Mutating a minibinder against an Ectothiorhodospira lysyl-tRNA synthetase

The surface this binder covers is formed mainly by two helical stretches of the target, one early in its chain and one late, where leucines and a tyrosine lie among polar and acidic side chains. The target is a class 2 lysyl-tRNA synthetase from Ectothiorhodospira, and the sequence used may be just one domain of it. Nothing here was measured: all structures and all changes in binding come from computation.

Target: MDKSRLYRHAKELRQQSTDAENLLWYHLRGRRMWGLKFRRQKVIGPYIVDFVCIEAGLIIEADGGQHADRCLRDSERSAFLEQRGFEVLRFWNHEILLETECVLRQIWEVLDRRG

Starting binder: DRLEREYAQTARQLERLLARARNPEQREQIAASIESLERARRRGDSMLAVITFLFRFRYLQRLVDADNAQ

Predicted starting complex, target first:
């Protein structure tokens, strides 16, 4: 694989991640989801999480799926966050962008359960 | 009204994108988005729905542009 194709692929994945995060934030900001306060890019321990609702103990992450060893790191990350009382929801960027209503319904259902 | 104009504009953008898309999977995704947009339009869903479809249009446009450049 030449470096030009790799660069274009990486650039597109970053753009998809930015768009997916911005769209999801648009739906979560301003207490739009059940009046709950979500925070963006919050530091928790050694990690920075995409979105978190402290009140509900819910973390939401948009995932581009770029790295082969991501599953192992995700397990360690999830274990750390779960030990501190958070539930972690992960969505693929394409799910957020193409199936937005389904993503929001899943978030709503978790918030309802934890509520 | 403004909401109807925004739905109409977004629908035109998706239709124009479909017209130049070559990849069958992308064509299917664009067509499904048009159907969903028209359903939201008929329900009278708010500007939040229009914004959602604009983000989706941008994503699909980038996929089509990248594929067409190949």
């Amino acid at each position: 694989m030449d470096k030009s194709r790799l660069y274009r692929h990486a650039k597109e994945l970053r753009q998809q991640s930015t768009d997916a995060e911005n769209l999801l934030w648009y739906h979560l900001r301003g207490r739009r989801m059940w009046g709950l306060k979500f925070r963006r890019q919050k530091v928790i321990g050694p990690y920075i999480v995409d979105f978190v609702c402290i009140e509900a103990g819910l973390i939401i992450e948009a995932d581009g799926g770029q790295h082969a060893d991501r599953c192992l790191r995700d397990s360690e990350r999830s274990a750390f966050l779960e030990q501190r009382g958070f539930e972690v929801l992960r969505f693929w960027n394409h799910e957020i962008l193409l199936e937005t209503e389904c993503v929001l319904r899943q978030i709503w259902e978790v918030l309802d359960r934890r509520g | 009204d403004r909401l109807e104009r925004e739905y109409a504009q977004t629908a035109r953008q998706l239709e124009r994108l479909l017209a130049r898309a070559r990849n069958p999977e992308q064509r299917e995704q664009i067509a499904a988005s048009i159907e969903s947009l028209e359903r939201a339009r008929r329900r009278g869903d708010s500007m939040l729905a229009v914004i959602t479809f604009l983000f989706r249009f941008r994503y699909l446009q980038r996929l089509v542009d990248a594929d067409n450049a190949q």

The 70-residue binder lays its third helix across this surface. Each mutant is made from the best design so far, called the parent sequence, and is compared with it. All mutations are in the binder.

Mutant 1. R62, on the binder's third helix, forms a salt bridge with target D19. What does R62Q do? Prediction: affinity increases greatly. Q62 gives up the salt bridge and hydrogen bonds to target Q16. Binder R58 already pairs with D19, so a second arginine may have crowded the same carboxylate, whereas a neutral amide finds a partner of its own. R62Q is carried into the parent sequence.

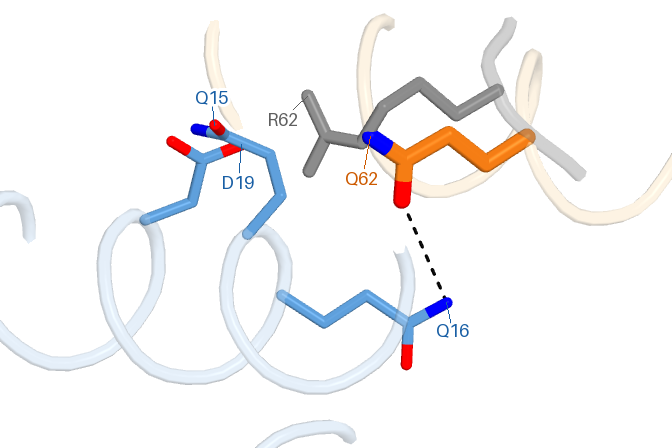
R62Q near target Q15, Q16 and D19, with the old side chain in gray, the new one in orange and target residues in blue. Each close-up shows one of several predicted models, with close polar atoms joined by dashes; the text follows the consensus of the predictions, so the two can differ.

Mutant 2. Binder Q29, on the second helix, grazes target L98. R56, on the third, lies against L98 and hydrogen bonds to target T100 and the backbone of L97 and L98. How does Q29R/R56S fare? Prediction: it is a far poorer binder, and the model cannot place it reliably on the target. Serine is probably too short to make the arginine's bonds, although Q29R may share the blame.

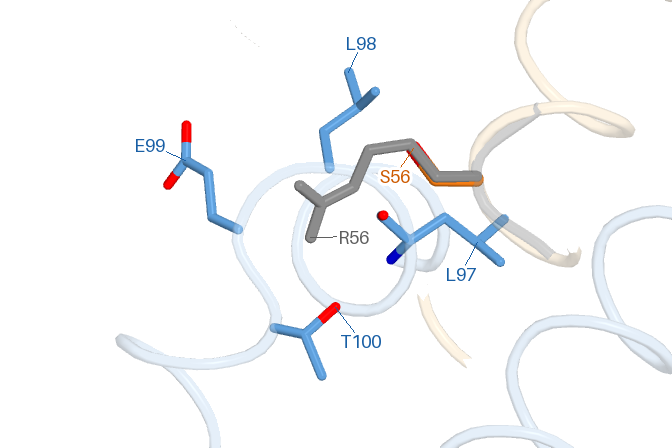
R56S laid onto the parent's pose, with target L97, L98, E99 and T100.

Mutant 3. What happens with R56M alone, at the arginine that bonds to target L97, L98 and T100? Prediction: the modelled interaction gets much weaker, with no dependable binding pose. Methionine is long enough to lie along a leucine, but its side chain donates no hydrogen bonds. This suggests that the arginine's charged tip matters, likely because it satisfies backbone carbonyls exposed at the end of a target helix.

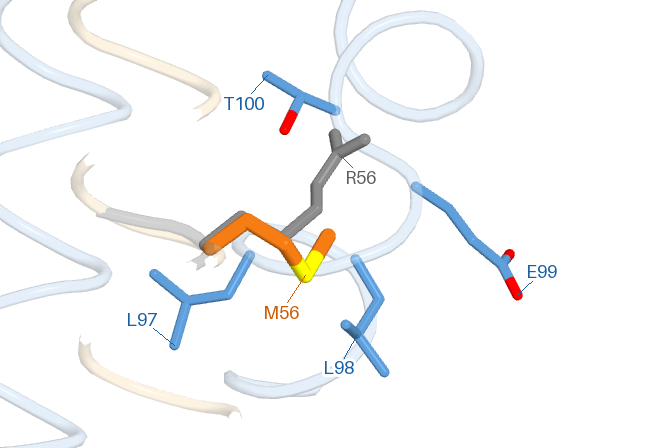
R56M superimposed on the parent's pose beside target L97, L98, E99 and T100.

Mutant 4. L60, one helical turn beyond R56 in the binder, rests against target L98. What is the effect of L60D? Prediction: binding is severely impaired, and the complex has no well-defined arrangement. Aspartate probably replaces a snug hydrophobic contact with a charge that is costly to shield from water, on a part of the target that is already acidic.

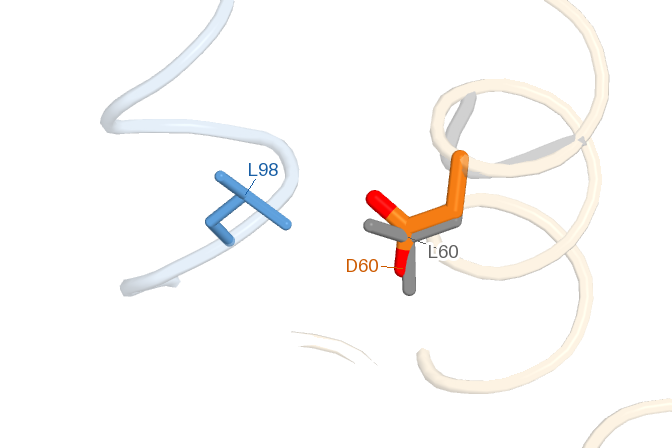
L60D placed on the parent's pose next to target L98.

Mutant 5. Binder F55, on the third helix, lies against target D19, N22, L23 and Y26. How does F55R compare? Prediction: affinity drops sharply, and no trustworthy pose emerges. Arginine could in principle pair with D19, but a flexible, charged chain is probably a poor substitute for a flat ring spread across this patch.

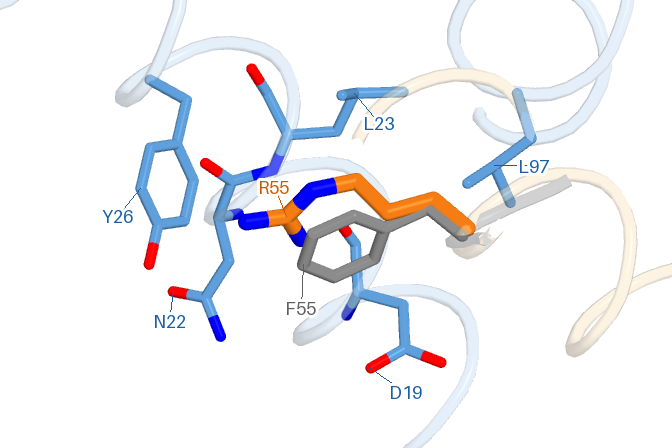
F55R laid onto the parent's pose among target D19, N22, L23, Y26 and L97.

Mutant 6. R58, on the binder's third helix, makes a salt bridge with target D19. What follows from R58Q? Prediction: the mutation is expected to hurt badly, leaving the binder's placement uncertain. The same swap helped at position 62, but there it left R58 to pair with D19. Removing this remaining positive partner may leave the aspartate uncompensated at the interface.

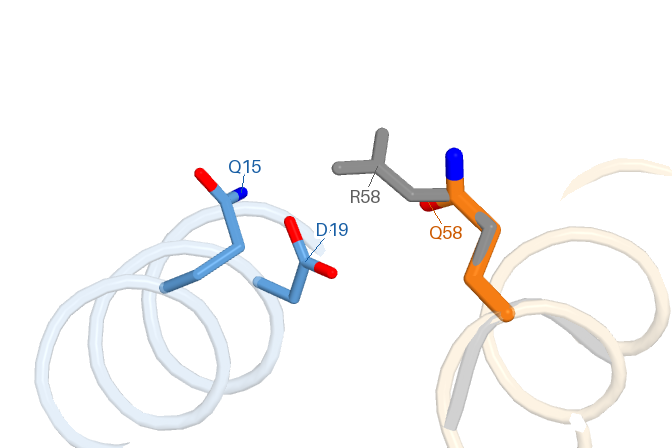
R58Q overlaid on the parent's pose, with target Q15 and D19.

Mutant 7. F55Y adds a hydroxyl to the binder ring that meets target D19, N22, L23 and Y26. What is the result? Prediction: the modelled interaction gets stronger. Y55 touches the same residues, while binder I51 loses its contact with Y26, so the contacts do not explain the gain. Tyrosine may simply suit a partly polar patch while preserving the ring. F55Y joins R62Q in the parent sequence.

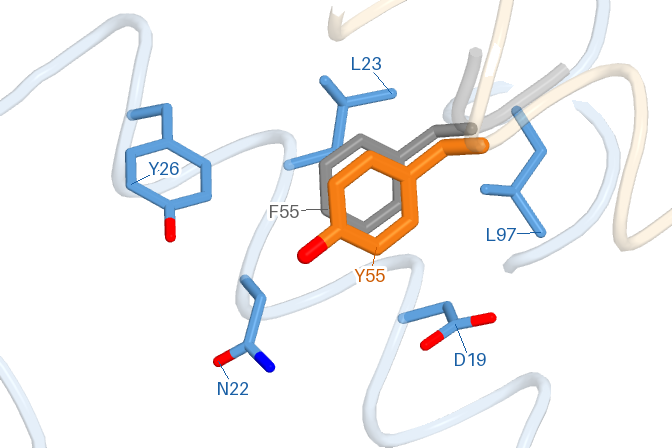
F55Y with target D19, N22, L23, Y26 and L97.

Mutant 8. Binder N23 sits in a loop and has no lasting contact with the target. What does N23D do? Prediction: affinity is essentially unchanged. D23 also stays clear of the target, which probably explains why the new charge is tolerated. Binder I51 touches target Y26 again, to no evident benefit. The mutation is not kept.

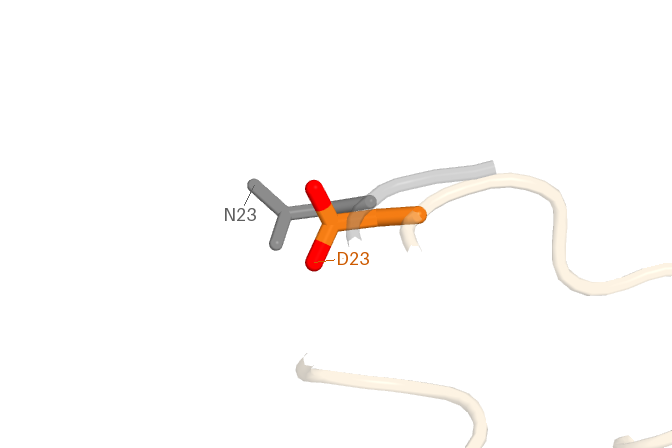
N23D, with no target residue near enough to be drawn.

Mutant 9. A69, at the end of the binder's third helix, makes no steady target contact. How does A69P fare? Prediction: it binds about as well as the parent sequence. P69 does not engage the target either, and a proline so near the terminus has little helix left to disrupt. A salt bridge that the parent sequence shows between binder R56 and target E101 disappears, suggesting that this particular link is dispensable. A69 stays.

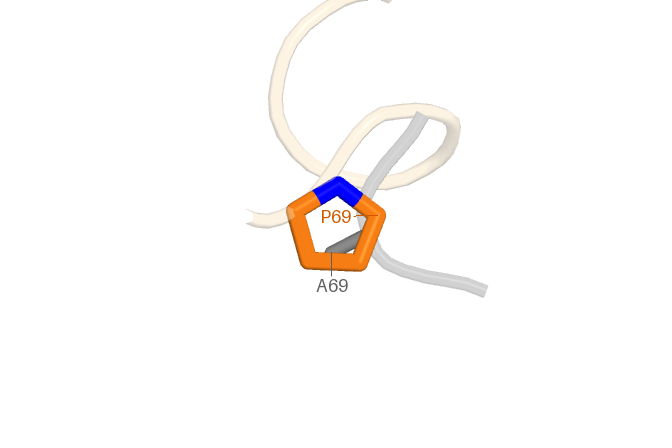
A69P, with no target residue within drawing range.

Mutant 10. L48, early in the binder's third helix, sits against target Y26 and H27. What comes of L48Y? Prediction: this is a much poorer binder, for which the model finds no convincing docked position. The space beside those two target rings may fit a compact, branched side chain but not a longer, rigid aromatic one.

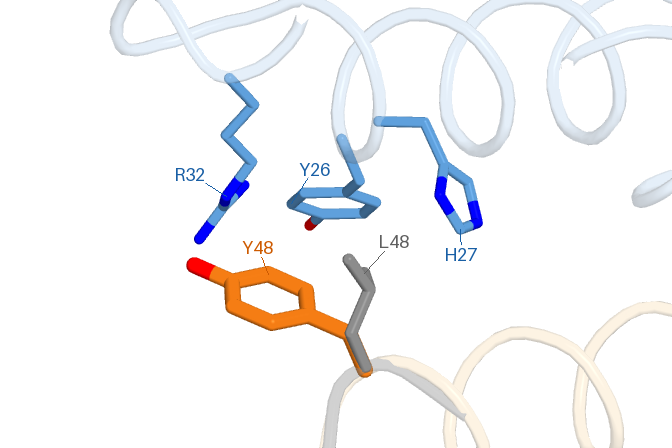
L48Y laid onto the parent's pose near target Y26, H27 and R32.

Mutant 11. Binder R58 is the salt-bridge partner of target D19. How does R58K compare? Prediction: the modelled interaction holds about level. K58 keeps the salt bridge and also leans against D19. Taken with R58Q, this implies that the position needs a positive charge, which either basic residue can supply. The parent sequence retains R58.

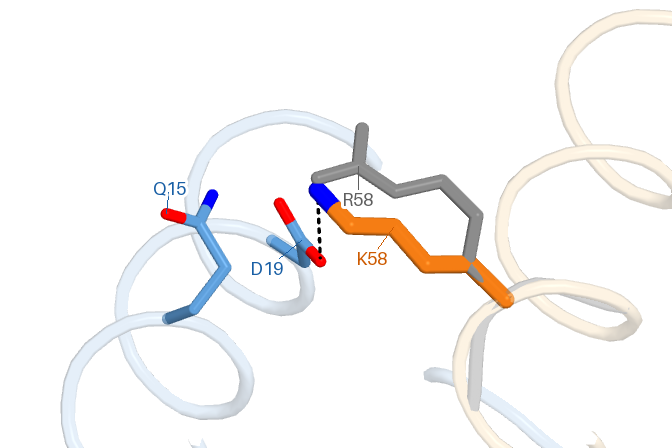
R58K beside target Q15 and D19.

Mutant 12. Binder R56 bonds to target L97, L98, T100 and E101, and both it and binder L60 press on L98. What is the effect of R56Y/L60Q? Prediction: affinity decreases steeply, and the pose cannot be trusted. Tyrosine is unlikely to reproduce the arginine's bonding, and glutamine offers L98 a more polar neighbor. Either mutation could account for the loss.

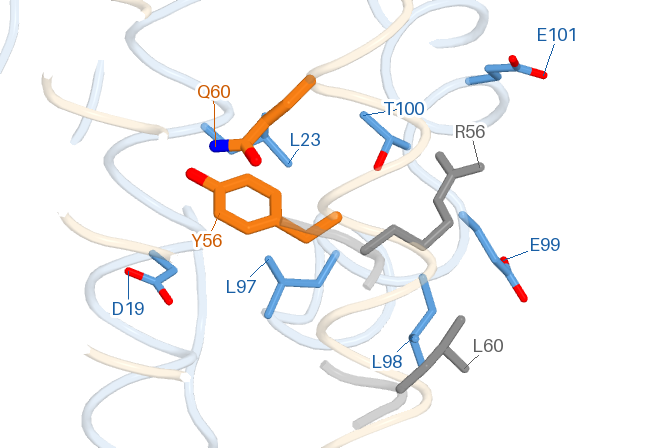
R56Y/L60Q with target D19, L23, L97, L98, E99, T100 and E101.

Mutant 13. What does R56N do to the binder position that links target L97, L98, T100 and E101? Prediction: it is expected to hurt greatly, with no reliable complex to inspect. Asparagine can donate hydrogen bonds, but it is short and uncharged. Together with R56M, this suggests that neither length nor polarity is enough alone, and arginine offers both.

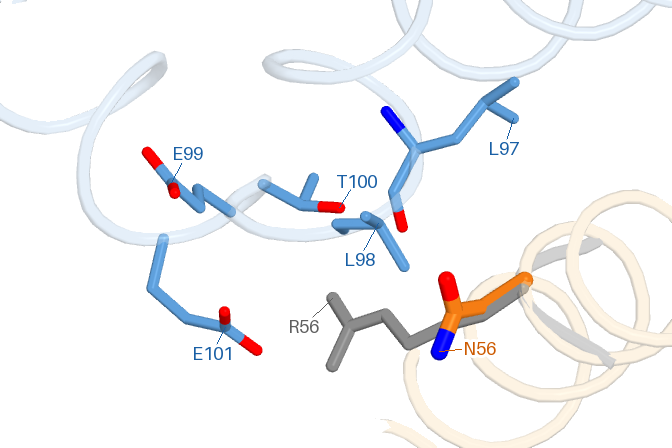
R56N superimposed on the parent's pose, with target L97, L98, E99, T100 and E101.

Mutant 14. Binder Y55 covers target D19, N22, L23 and Y26, while A69 has no stable contact. How does Y55L/A69D fare? Prediction: binding is strongly impaired. L55 reaches only D19 and L23, and binder T52 loses its hydrogen bond to target H27, although binder I51 regains Y26. D69 stays off the target. Loss of the broad ring is the likelier cause, but the two mutations are not tested separately.

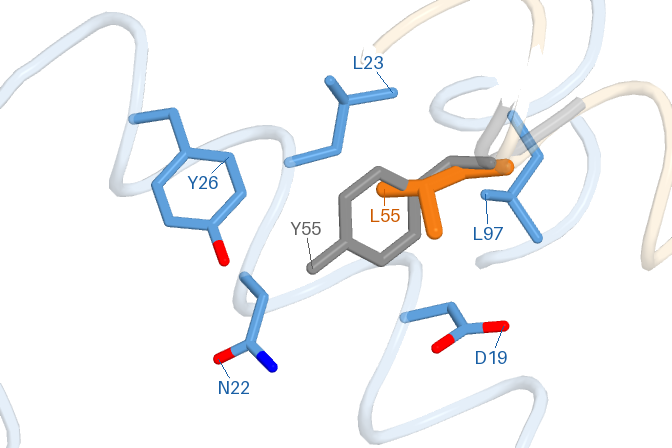
Y55L among target D19, N22, L23, Y26 and L97.

Mutant 15. On the binder's third helix, Y59 lies against target Q16, H94, L97 and L98, and L60 against L98. What happens with Y59F/L60F? Prediction: the modelled interaction gets far weaker. Both phenylalanines keep their predecessors' partners, and binder I51 picks up target Y26, so the contacts leave the loss unexplained. The missing hydroxyl at 59, the added bulk at 60, or both could be responsible.

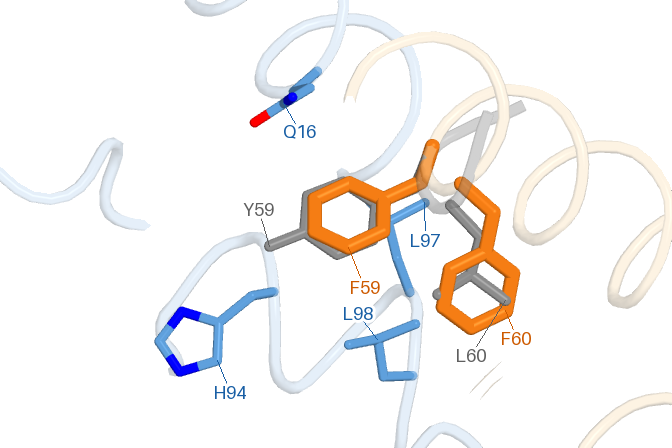
Y59F/L60F with target Q16, H94, L97 and L98.

Mutant 16. On the binder's second helix, Q29 only brushes target L98, and A31 has no persistent contact. What is the result of Q29L/A31E? Prediction: affinity increases. L29 settles against L98, while E31 remains away from the target. A fuller hydrophobic cover for L98 is a plausible reason, though an indirect contribution from E31 cannot be excluded. Both mutations enter the parent sequence.

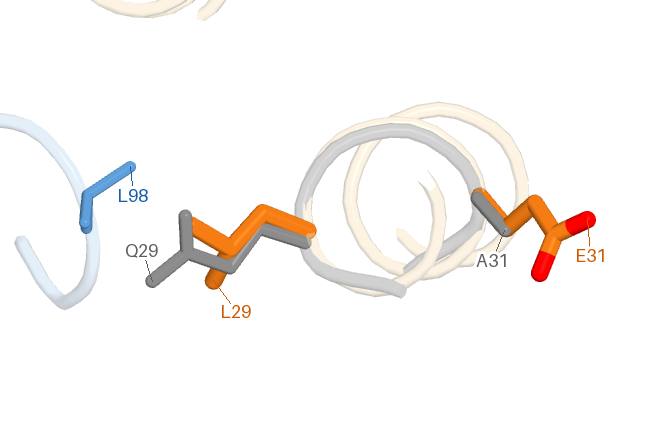
Q29L/A31E with target L98.

Mutant 17. S36 and L37, also on the binder's second helix, make no steady contact with the target. How does S36K/L37Q compare? Prediction: it is a poorer binder. K36 gains a hydrogen bond to the backbone of target L98 and a salt bridge with E99, while Q37 gains nothing. These bonds may be too exposed to add much, and losing L37 may loosen the binder's own packing. Neither mutation is kept.

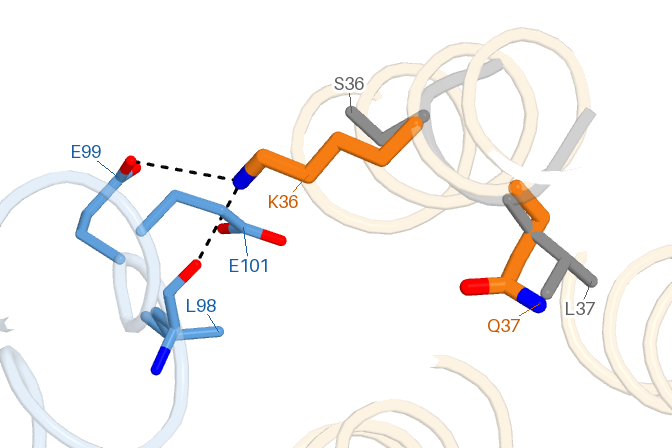
S36K/L37Q near target L98, E99 and E101.

Mutant 18. Binder E38, like S36 on the same helix, has no regular target partner. What does S36K/E38Q do? Prediction: affinity stays about the same. K36 now only skims target L98 and E99, and Q38 stays out of contact. Since both double mutants carry S36K, the comparison points to L37Q as the earlier liability, without proving it. The parent sequence is unchanged.

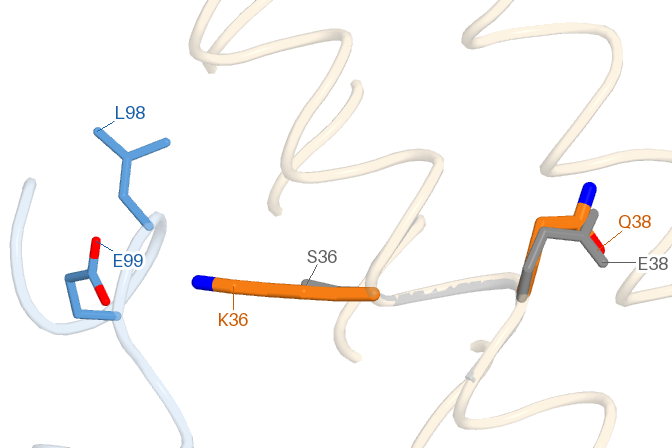
S36K/E38Q near target L98 and E99.

The best design overall is mutant 16, which differs from the start by Q29L/A31E/F55Y/R62Q. It is a far better predicted binder than the starting sequence, and its interface is modelled with confidence.

Final binder: DRLEREYAQTARQLERLLARARNPEQRELIEASIESLERARRRGDSMLAVITFLYRFRYLQQLVDADNAQ

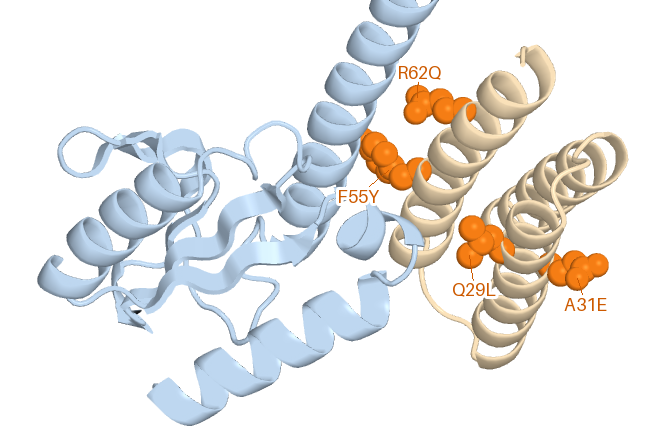
The final complex, with the target in pale blue, the binder in pale orange and the side chains that differ from the start as orange spheres.

For this target, the predictions favor an interface carried by the binder's third helix. Position 56 calls for arginine, which reaches the backbone of target L97 and also T100 and E101. Position 55 calls for an aromatic ring over target D19, N22 and L23, with tyrosine ahead of phenylalanine. Target D19 is best served by arginine or lysine at 58, with glutamine at 62 bonding to target Q16.

The predictions also favor hydrophobic cover for target L98, from L60, Y59 and probably L29, and leucine at 48 against target Y26 and H27. Binder T52, which bonds to H27 and touches target L23 and T100, is part of the interface but was never varied. The changes to avoid are replacing R56, neutralizing 58, losing the ring at 55, putting tyrosine at 48 or aspartate at 60, and making 59 and 60 both phenylalanine. Binder L37 is probably best left alone, and adding a lysine at 36 toward target E99 brings no predicted gain in either pairing tried.